Designing an antibody against an FeS cluster biogenesis protein

How can an antibody cover hydrophobic side chains while satisfying the charged groups around them? This site on an FeS cluster biogenesis domain-containing protein poses that problem, with leucines and phenylalanines lying among acidic residues on helix and strands. All binding effects described here, like the structures, are computed rather than measured.

Target sequence: MDTSVVEKNSTTTTVILTELAAHQVKEAMVLEGAQGQALRVGVKGGGCSGLQYLLDFAETPLEDDLVDEQHGVKLFIDPFSAEQLSGTVIDFVDDLNGTGFKFENPNVSNSCGCGNSCNCG

Starting antibody Fv: VH: QITLKESGPTLVKPTQTLTLTCTFSGFSLSSALVEVSWIRQPPGKALEWLASIRRDDEKYNNPSLKSRLTVTKDTSKNQVVLTMTNMDPVDTATYYCARLILLRPYNGTFRVWGQGTLVTVSS VL: DIQMTQSPSSLSTSVGDRVTITCRASQGISYYLAWYQQKPGKAPKLLIYAASYLKSGVASRFSGSGSGTDFTFTISSLQPEDVATYFCQQSRNYPFTFGQGTKLEIK

The two are predicted to dock like this:
């Protein structure tokens, strides 16, 4: 029954980064001069839907960060965000409906409408 | 190292068309994450965003100047070109090109700028 | 278009003082706000994005706060090299728009 990943404390998975999303993160790291850093994944309150996702680059983990690595991308996630993002899939879409990172968060049932922003998920 | 540099005329007569070229090094427009923009600043005044272009020729123009602006790119030369028609003395400004990355909280935030070029429009 | 109103327009204070600059958006922009520093004859330099996040390499004396329509930029202890004009910018909607700027000087 224990086929789920039981890993070291620093490799616990709470968020799934798709292979395509990881590729785009690595490209963004090159573009920003952040090669060798980690992707910080978090949430911030406020806005139309209540949760607003954060992707940023960080050199070192904060004290209680969960640390993971997927497809060659290190992830740092603070404990509060890890709880809010549990089971979230971060994907990248590049199609007629738009281009960008997409968050599929099973912990969110509804969101408000966002009409006029390039920053709405 | 990432750089952007604006080039083109520094003096233009009213009614003429301005053409400015932004040449980059250290990155390309082949990434789905890259947007390049033109932004101007009249002497002593606020910055004004003019236009943007992305990989798939997605283009955005400031509505107040929409019919006057054309932005194009040449990926083989690492260049973005702004064309602005019917220049007027009020268009005198320093013109910048700048780059942003289409990442959440970064969208619309200009992290890398060219040095800018002053364009004077006088009769 | 979203208008950005910045205050004060100019500020003169002493080295070591706390500096506060405010920016108000004409409609809600969530946290999609950036702060730039611009020195004479130079291009703007990004200091803060997403209202409160410090760009890598920017001194820790700079900070930002706020969401929605009201935003604050702070320099905790003014240094001589901080003499510049500071601008806010919203990135919620095209067209992206900037505040009029705050010219900061040392007495």
């Amino acid at each position: 029954m224990d086929t789920s990943v039981v890993e070291k404390n620093s490799t616990t998975t709470t968020v799934i980064l798709t292979e395509l999303a990881a590729h785009q993160v690595k490209e963004a790291m090159v573009l920003e001069g952040a090669q060798g850093q980690a992707l910080r994944v978090g949430v911030k309150g406020g806005g139309c839907s209540g949760l607003q996702y954060l992707l940023d680059f960080a050199e070192t983990p904060l004290e209680d960060d969960l640390v993971d690595e997927q497809h060659g991308v290190k992830l740092f996630i603070d404990p509060f965000s890890a709880e809010q993002l549990s089971g979230t899939v971060i994907d990248f879409v590049d199609d007629l409906n738009g281009t960008g990172f997409k968050f599929e968060n099973p912990n969110v049932s509804n969101s408000c409408g966002c009409g006029n922003s390039c920053n709405c998920g | 190292q990432i750089t952007l540099k604006e080039s083109g005329p520094t003096l233009v007569k009213p009614t003429q068309t301005l053409t400015l070229t932004c040449t980059f090094s250290g990155f390309s427009l082949s990434s789905a994450l890259v947007e390049v923009s033109w932004i101007r600043q009249p002497p002593g005044k606020a910055l004004e965003w003019l236009a943007s272009i992305r990989r798939d020729d997605e283009k955005y123009n400031n509505p107040s100047l929409k019919s006057r602006l054309t932005v194009t790119k040449d990926t083989s030369k690492n260049q973005v070109v702004l064309t602005m028609t019917n220049m007027d003395p009020v268009d005198t400004a320093t013109y910048y090109c700048a780059r942003l990355i289409l990442l959440r909280p970064y969208n619309g935030t200009f992290r890398v700028w060219g040095q800018g070029t002053l364009v004077t429009v006088s009769s | 278009d979203i208008q950005m109103t910045q205050s004060p327009s100019s500020l003169s204070t002493s080295v070591g003082d706390r500096v506060t600059i405010t920016c108000r958006a004409s409609q809600g922009i969530s946290y999609y706000l950036a702060w730039y520093q611009q020195k004479p004859g130079k291009a703007p330099k990004l200091l803060i994005y997403a209202a409160s996040y410090l760009k890598s390499g920017v001194a820790s004396r700079f900070s930002g706060s706020g969401s929605g329509t009201d935003f604050t930029f702070t320099i905790s202890s003014l240094q001589p090299e901080d003499v510049a004009t500071y601008f806010c910018q919203q990135s919620r909607n095209y067209p992206f728009t900037f505040g009029q700027g705050t010219k900061l000087e040392i007495k």

Numbering is sequential along each chain. Antibody residues are marked heavy or light, and all others belong to the target. Each variant is compared with the parent sequence, the best design so far.

1. Problem: What does light Y31N/R92M, in CDR-L1 and CDR-L3, do to binding? Solution: Predicted binding is weaker, so the parent sequence stays. Light Y31 rests against target K44 and Q52, while light R92 only grazes the target. Losing the aromatic ring may be the cost, but the variant cannot be placed reliably.

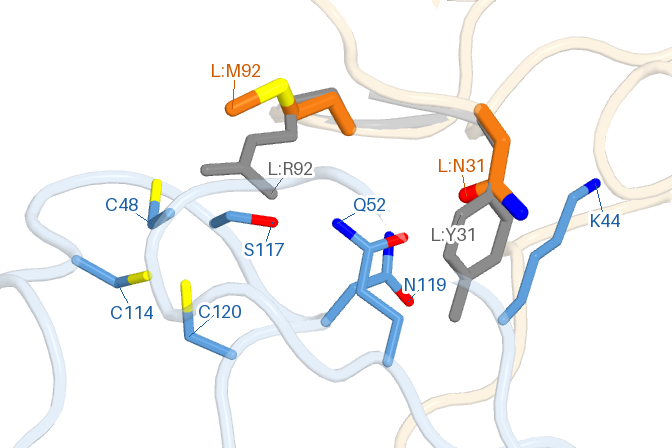
Light Y31N/R92M overlaid on the parent pose near target K44, Q52 and N119, with old side chains gray, new ones orange and target residues blue. These views use one predicted model apiece and draw its polar contacts as dashes; some don't hold up in repeat predictions, and the text doesn't count them.

2. Problem: How does heavy E58R/L103F, in CDR-H2 and CDR-H3, fare? Solution: It is predicted to strengthen binding and becomes the parent sequence. Heavy E58 has no steady partner, whereas arginine forms a salt bridge with target D94 and hydrogen bonds to T99 and the D95 backbone. Heavy F103 keeps leucine's contacts with target L55, F57 and F101 and adds A28 and L39. Both charge matching and fuller hydrophobic packing may contribute.

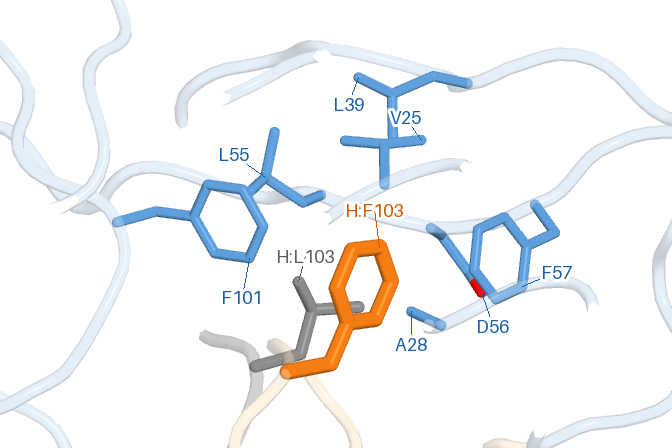
Heavy L103F among target A28, L39, L55, F57 and F101.

3. Problem: What follows from the framework substitution light Y49G? Solution: It is predicted to be neutral and is not kept. The tyrosine only brushes target D56 in this parent sequence, and glycine makes no lasting contact, so there seems little to lose.

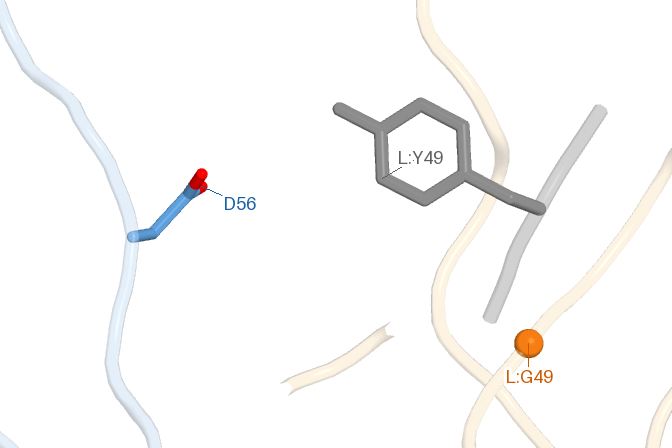
Light Y49G beside target D56.

4. Problem: Does heavy F27I/S31K, in CDR-H1, help or hurt? Solution: It is predicted to diminish binding greatly and is dropped. Heavy F27 lightly touches target L31, and heavy S31 hydrogen bonds to E27. Lysine might seem a natural partner for that glutamate, but the variant has no dependable pose, leaving the cause unresolved.

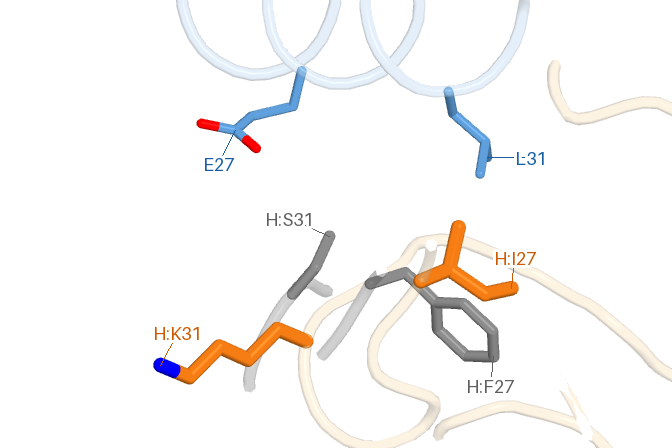
Heavy F27I/S31K near target E27 and L31.

5. Problem: What happens with heavy F103G in CDR-H3? Solution: Predicted binding is far weaker, and phenylalanine stays. Glycine has no side chain to fill the space among target A28, L39, L55, F57 and F101, and no reliable pose emerges. This single substitution suggests that the ring anchors the interface.

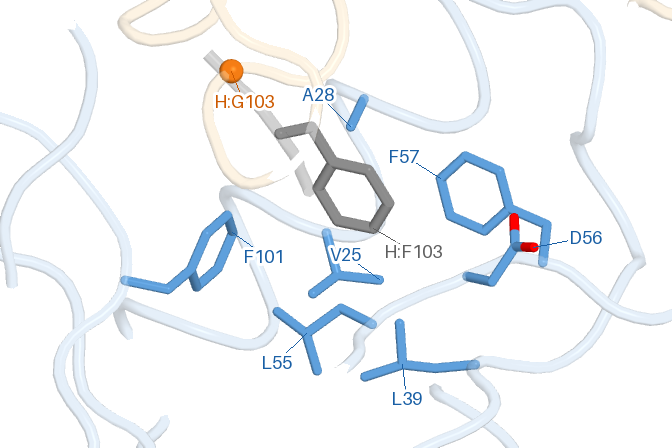
Heavy F103G overlaid on the parent pose, with target A28, L39, L55, F57 and F101.

6. Problem: How does heavy A32P affect binding through CDR-H1? Solution: It is predicted to be beneficial and is carried forward. Alanine and proline both lie against target F92 and D94, so the contacts do not explain the gain. Proline restricts the backbone and may hold the loop in a suitable shape.

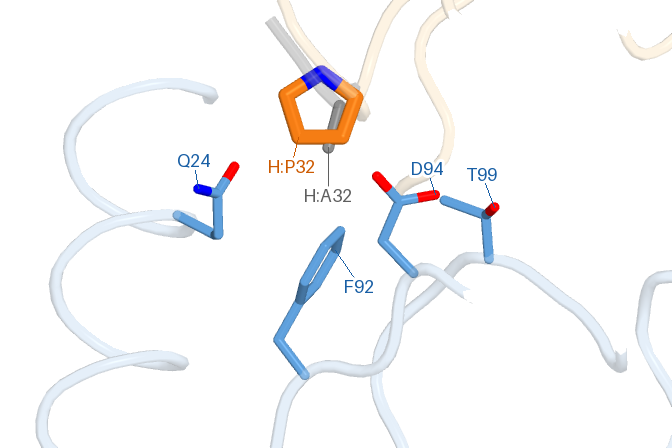
Heavy A32P beside target F92 and D94.

7. Problem: What about heavy R99N, at the start of CDR-H3? Solution: It is predicted to weaken binding, so arginine remains. Arginine forms a salt bridge with target E32, lies along L31 and hydrogen bonds to the L31 backbone. Asparagine scarcely reaches L31, and the pose shifts. Length and positive charge probably both matter.

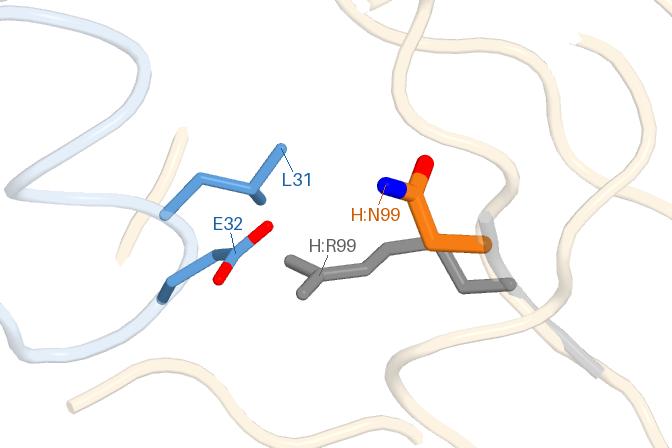
Heavy R99N near target L31 and E32.

8. Problem: What comes of pairing heavy V34P in CDR-H1 with light Y53F in CDR-L2? Solution: The pair is disfavored by the calculation and set aside. Heavy P34 keeps valine's contact with target L31, and light F53 settles against K44, Q52 and L54, where tyrosine makes only glancing contacts. However, the antibody adopts a different pose, so closer local packing need not mean a better overall fit.

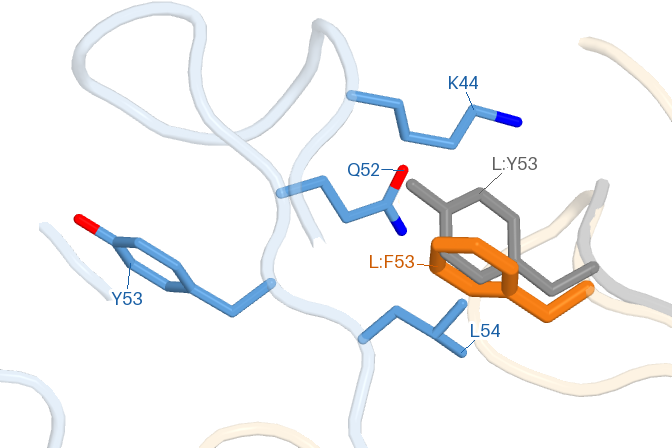
Light Y53F near target K44, Q52 and L54, with the parent antibody overlaid on the new pose.

9. Problem: How does heavy R58D/R111K, in CDR-H2 and CDR-H3, compare? Solution: Predicted binding is much weaker, and both arginines stay. Heavy D58 loses the hydrogen bonds to target T99 and the D95 backbone and brings negative charge near D94. Heavy K111 keeps the salt bridge to target E32 but loses the packing against it, and the pose shifts. Charge repulsion is a plausible cause, though neither substitution is tested alone.

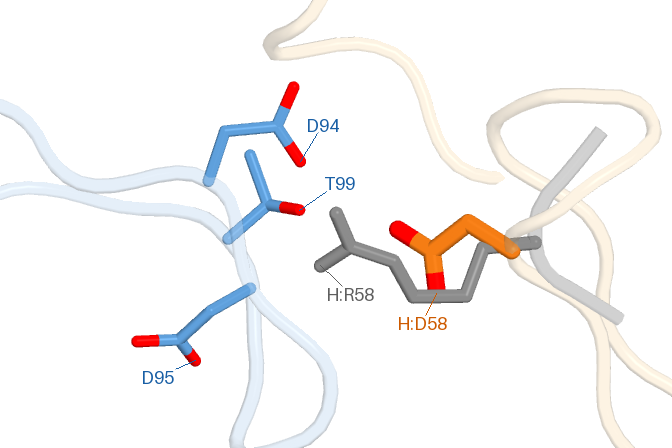
Heavy R58D near target D94, D95 and T99, with the parent antibody overlaid on the new pose.

10. Problem: What is the effect of heavy R104F in CDR-H3 with light Y53L in CDR-L2? Solution: Predicted binding is about unchanged, and the parent sequence stands. Heavy position 104 trades a backbone hydrogen bond with target L55 for packing against target Y53, L54 and N116. Light L53, like the tyrosine, makes only faint contact. Gains and losses may cancel.

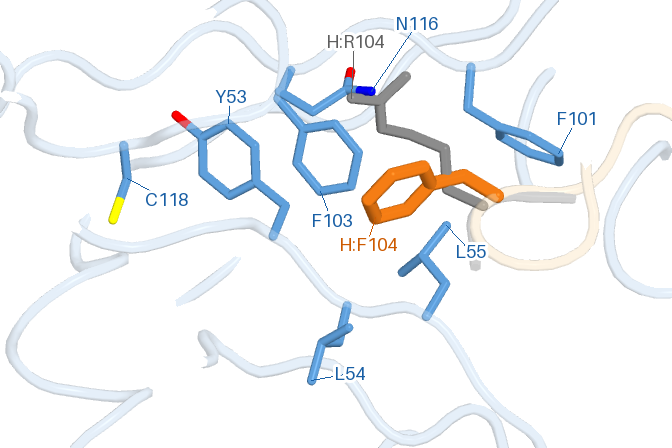
Heavy R104F near target Y53, L54, L55 and N116.

11. Problem: Where does light Y31Q/S91R, in CDR-L1 and CDR-L3, lead? Solution: It is predicted to be deleterious and is discarded. Light Q31 only skims target K44 and Q52, where tyrosine packs, and light R91 loses serine's slight contact with C118 and N119. Both variants replacing light Y31 lose ground, hinting that its ring matters, though each carries a second substitution.

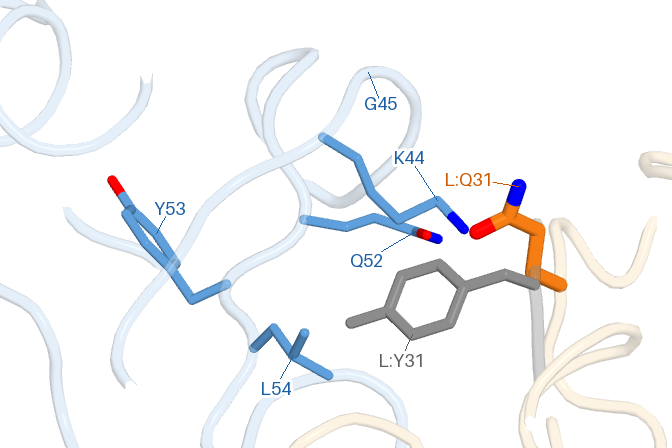
Light Y31Q beside target K44 and Q52.

12. Problem: What does heavy I101L/R104Y do in CDR-H3? Solution: It is predicted to boost binding and becomes the parent sequence. Heavy L101 touches target L31 and E32, as isoleucine does. Heavy Y104 gives up the backbone bond to target L55, lies against E32 and D56, and hydrogen bonds to E32. Its hydroxyl, which phenylalanine lacks, may suit this acidic patch, but the second substitution and a shift in pose prevent assigning credit.

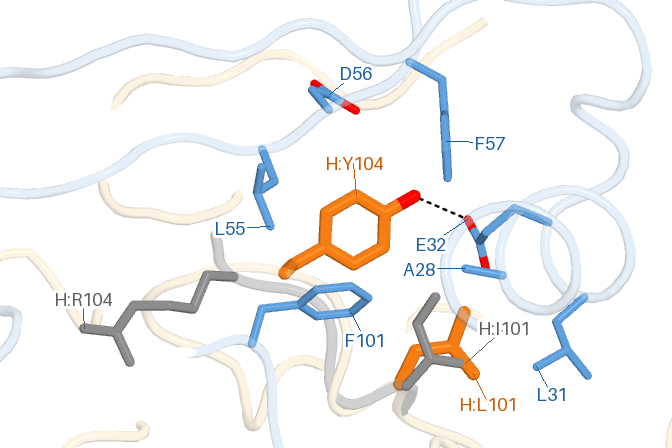
Heavy I101L/R104Y near target L31, E32, L55 and D56.

13. Problem: How does light Y53R, alone in CDR-L2, turn out? Solution: It is strongly disfavored by the calculation, so tyrosine stays. Arginine gains a salt bridge with target D56 but abandons tyrosine's packing against K44 and L54. The pose shifts, and hydrogen bonds from heavy R58 to target T99 and heavy Y104 to target E32 disappear. The new charge pair apparently cannot repay those losses.

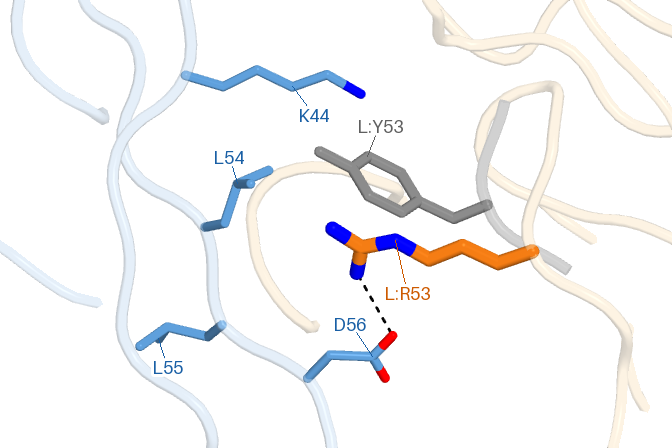
Light Y53R near target K44, L54 and D56.

14. Problem: What results from light Y49N/R92Q, in the framework and CDR-L3? Solution: It is predicted to weaken binding greatly and is not adopted. Light Y49 now hydrogen bonds to target D56, and light R92 grazes N119. Neither replacement holds a contact, and light Y53 loses its packing against target K44. Light Y49 may matter more than in variant 3, where it is hardly engaged, although light R92Q could also contribute.

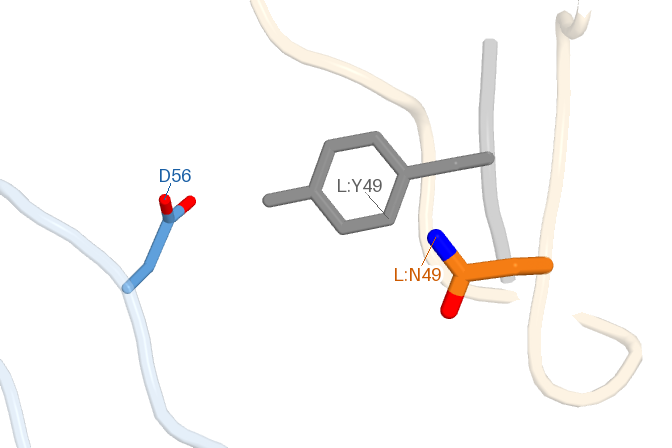
Light Y49N beside target D56.

The best design is variant 12, which carries heavy A32P/E58R/I101L/L103F/R104Y and an unchanged light chain. Its predicted binding is far stronger than the starting antibody's, and its interface is modelled with confidence.

Final sequence: VH: QITLKESGPTLVKPTQTLTLTCTFSGFSLSSPLVEVSWIRQPPGKALEWLASIRRDDRKYNNPSLKSRLTVTKDTSKNQVVLTMTNMDPVDTATYYCARLLLFYPYNGTFRVWGQGTLVTVSS VL: DIQMTQSPSSLSTSVGDRVTITCRASQGISYYLAWYQQKPGKAPKLLIYAASYLKSGVASRFSGSGSGTDFTFTISSLQPEDVATYFCQQSRNYPFTFGQGTKLEIK

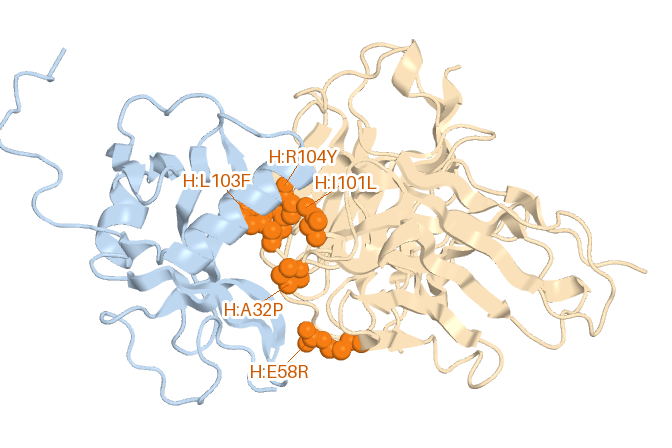
The final complex, with the target pale blue, the antibody pale orange and side chains that differ from the start as orange spheres.

What, then, does this target want? The predictions favor a large hydrophobic side chain at heavy 103, with phenylalanine reaching target A28, L39, L55, F57 and F101. Nonpolar heavy L33, V34 and L101 cover target L31, and proline is preferred to alanine at heavy 32, beside target F92.

Around that core, they favor positive charges and hydrogen bond donors facing the acids: heavy R55 and R58 at target D94, and heavy R99, R111 and Y104 at target E32. Light Y31, Y49 and Y53 appear worth keeping along the strands bearing target K44, Q52, L54 and D56.

They disfavor removing the ring at heavy 103 or shortening heavy R99 to asparagine, and probably placing an acid at heavy 58. Even on this acidic surface, they argue against adding a positive charge at the expense of existing packing and hydrogen bonds.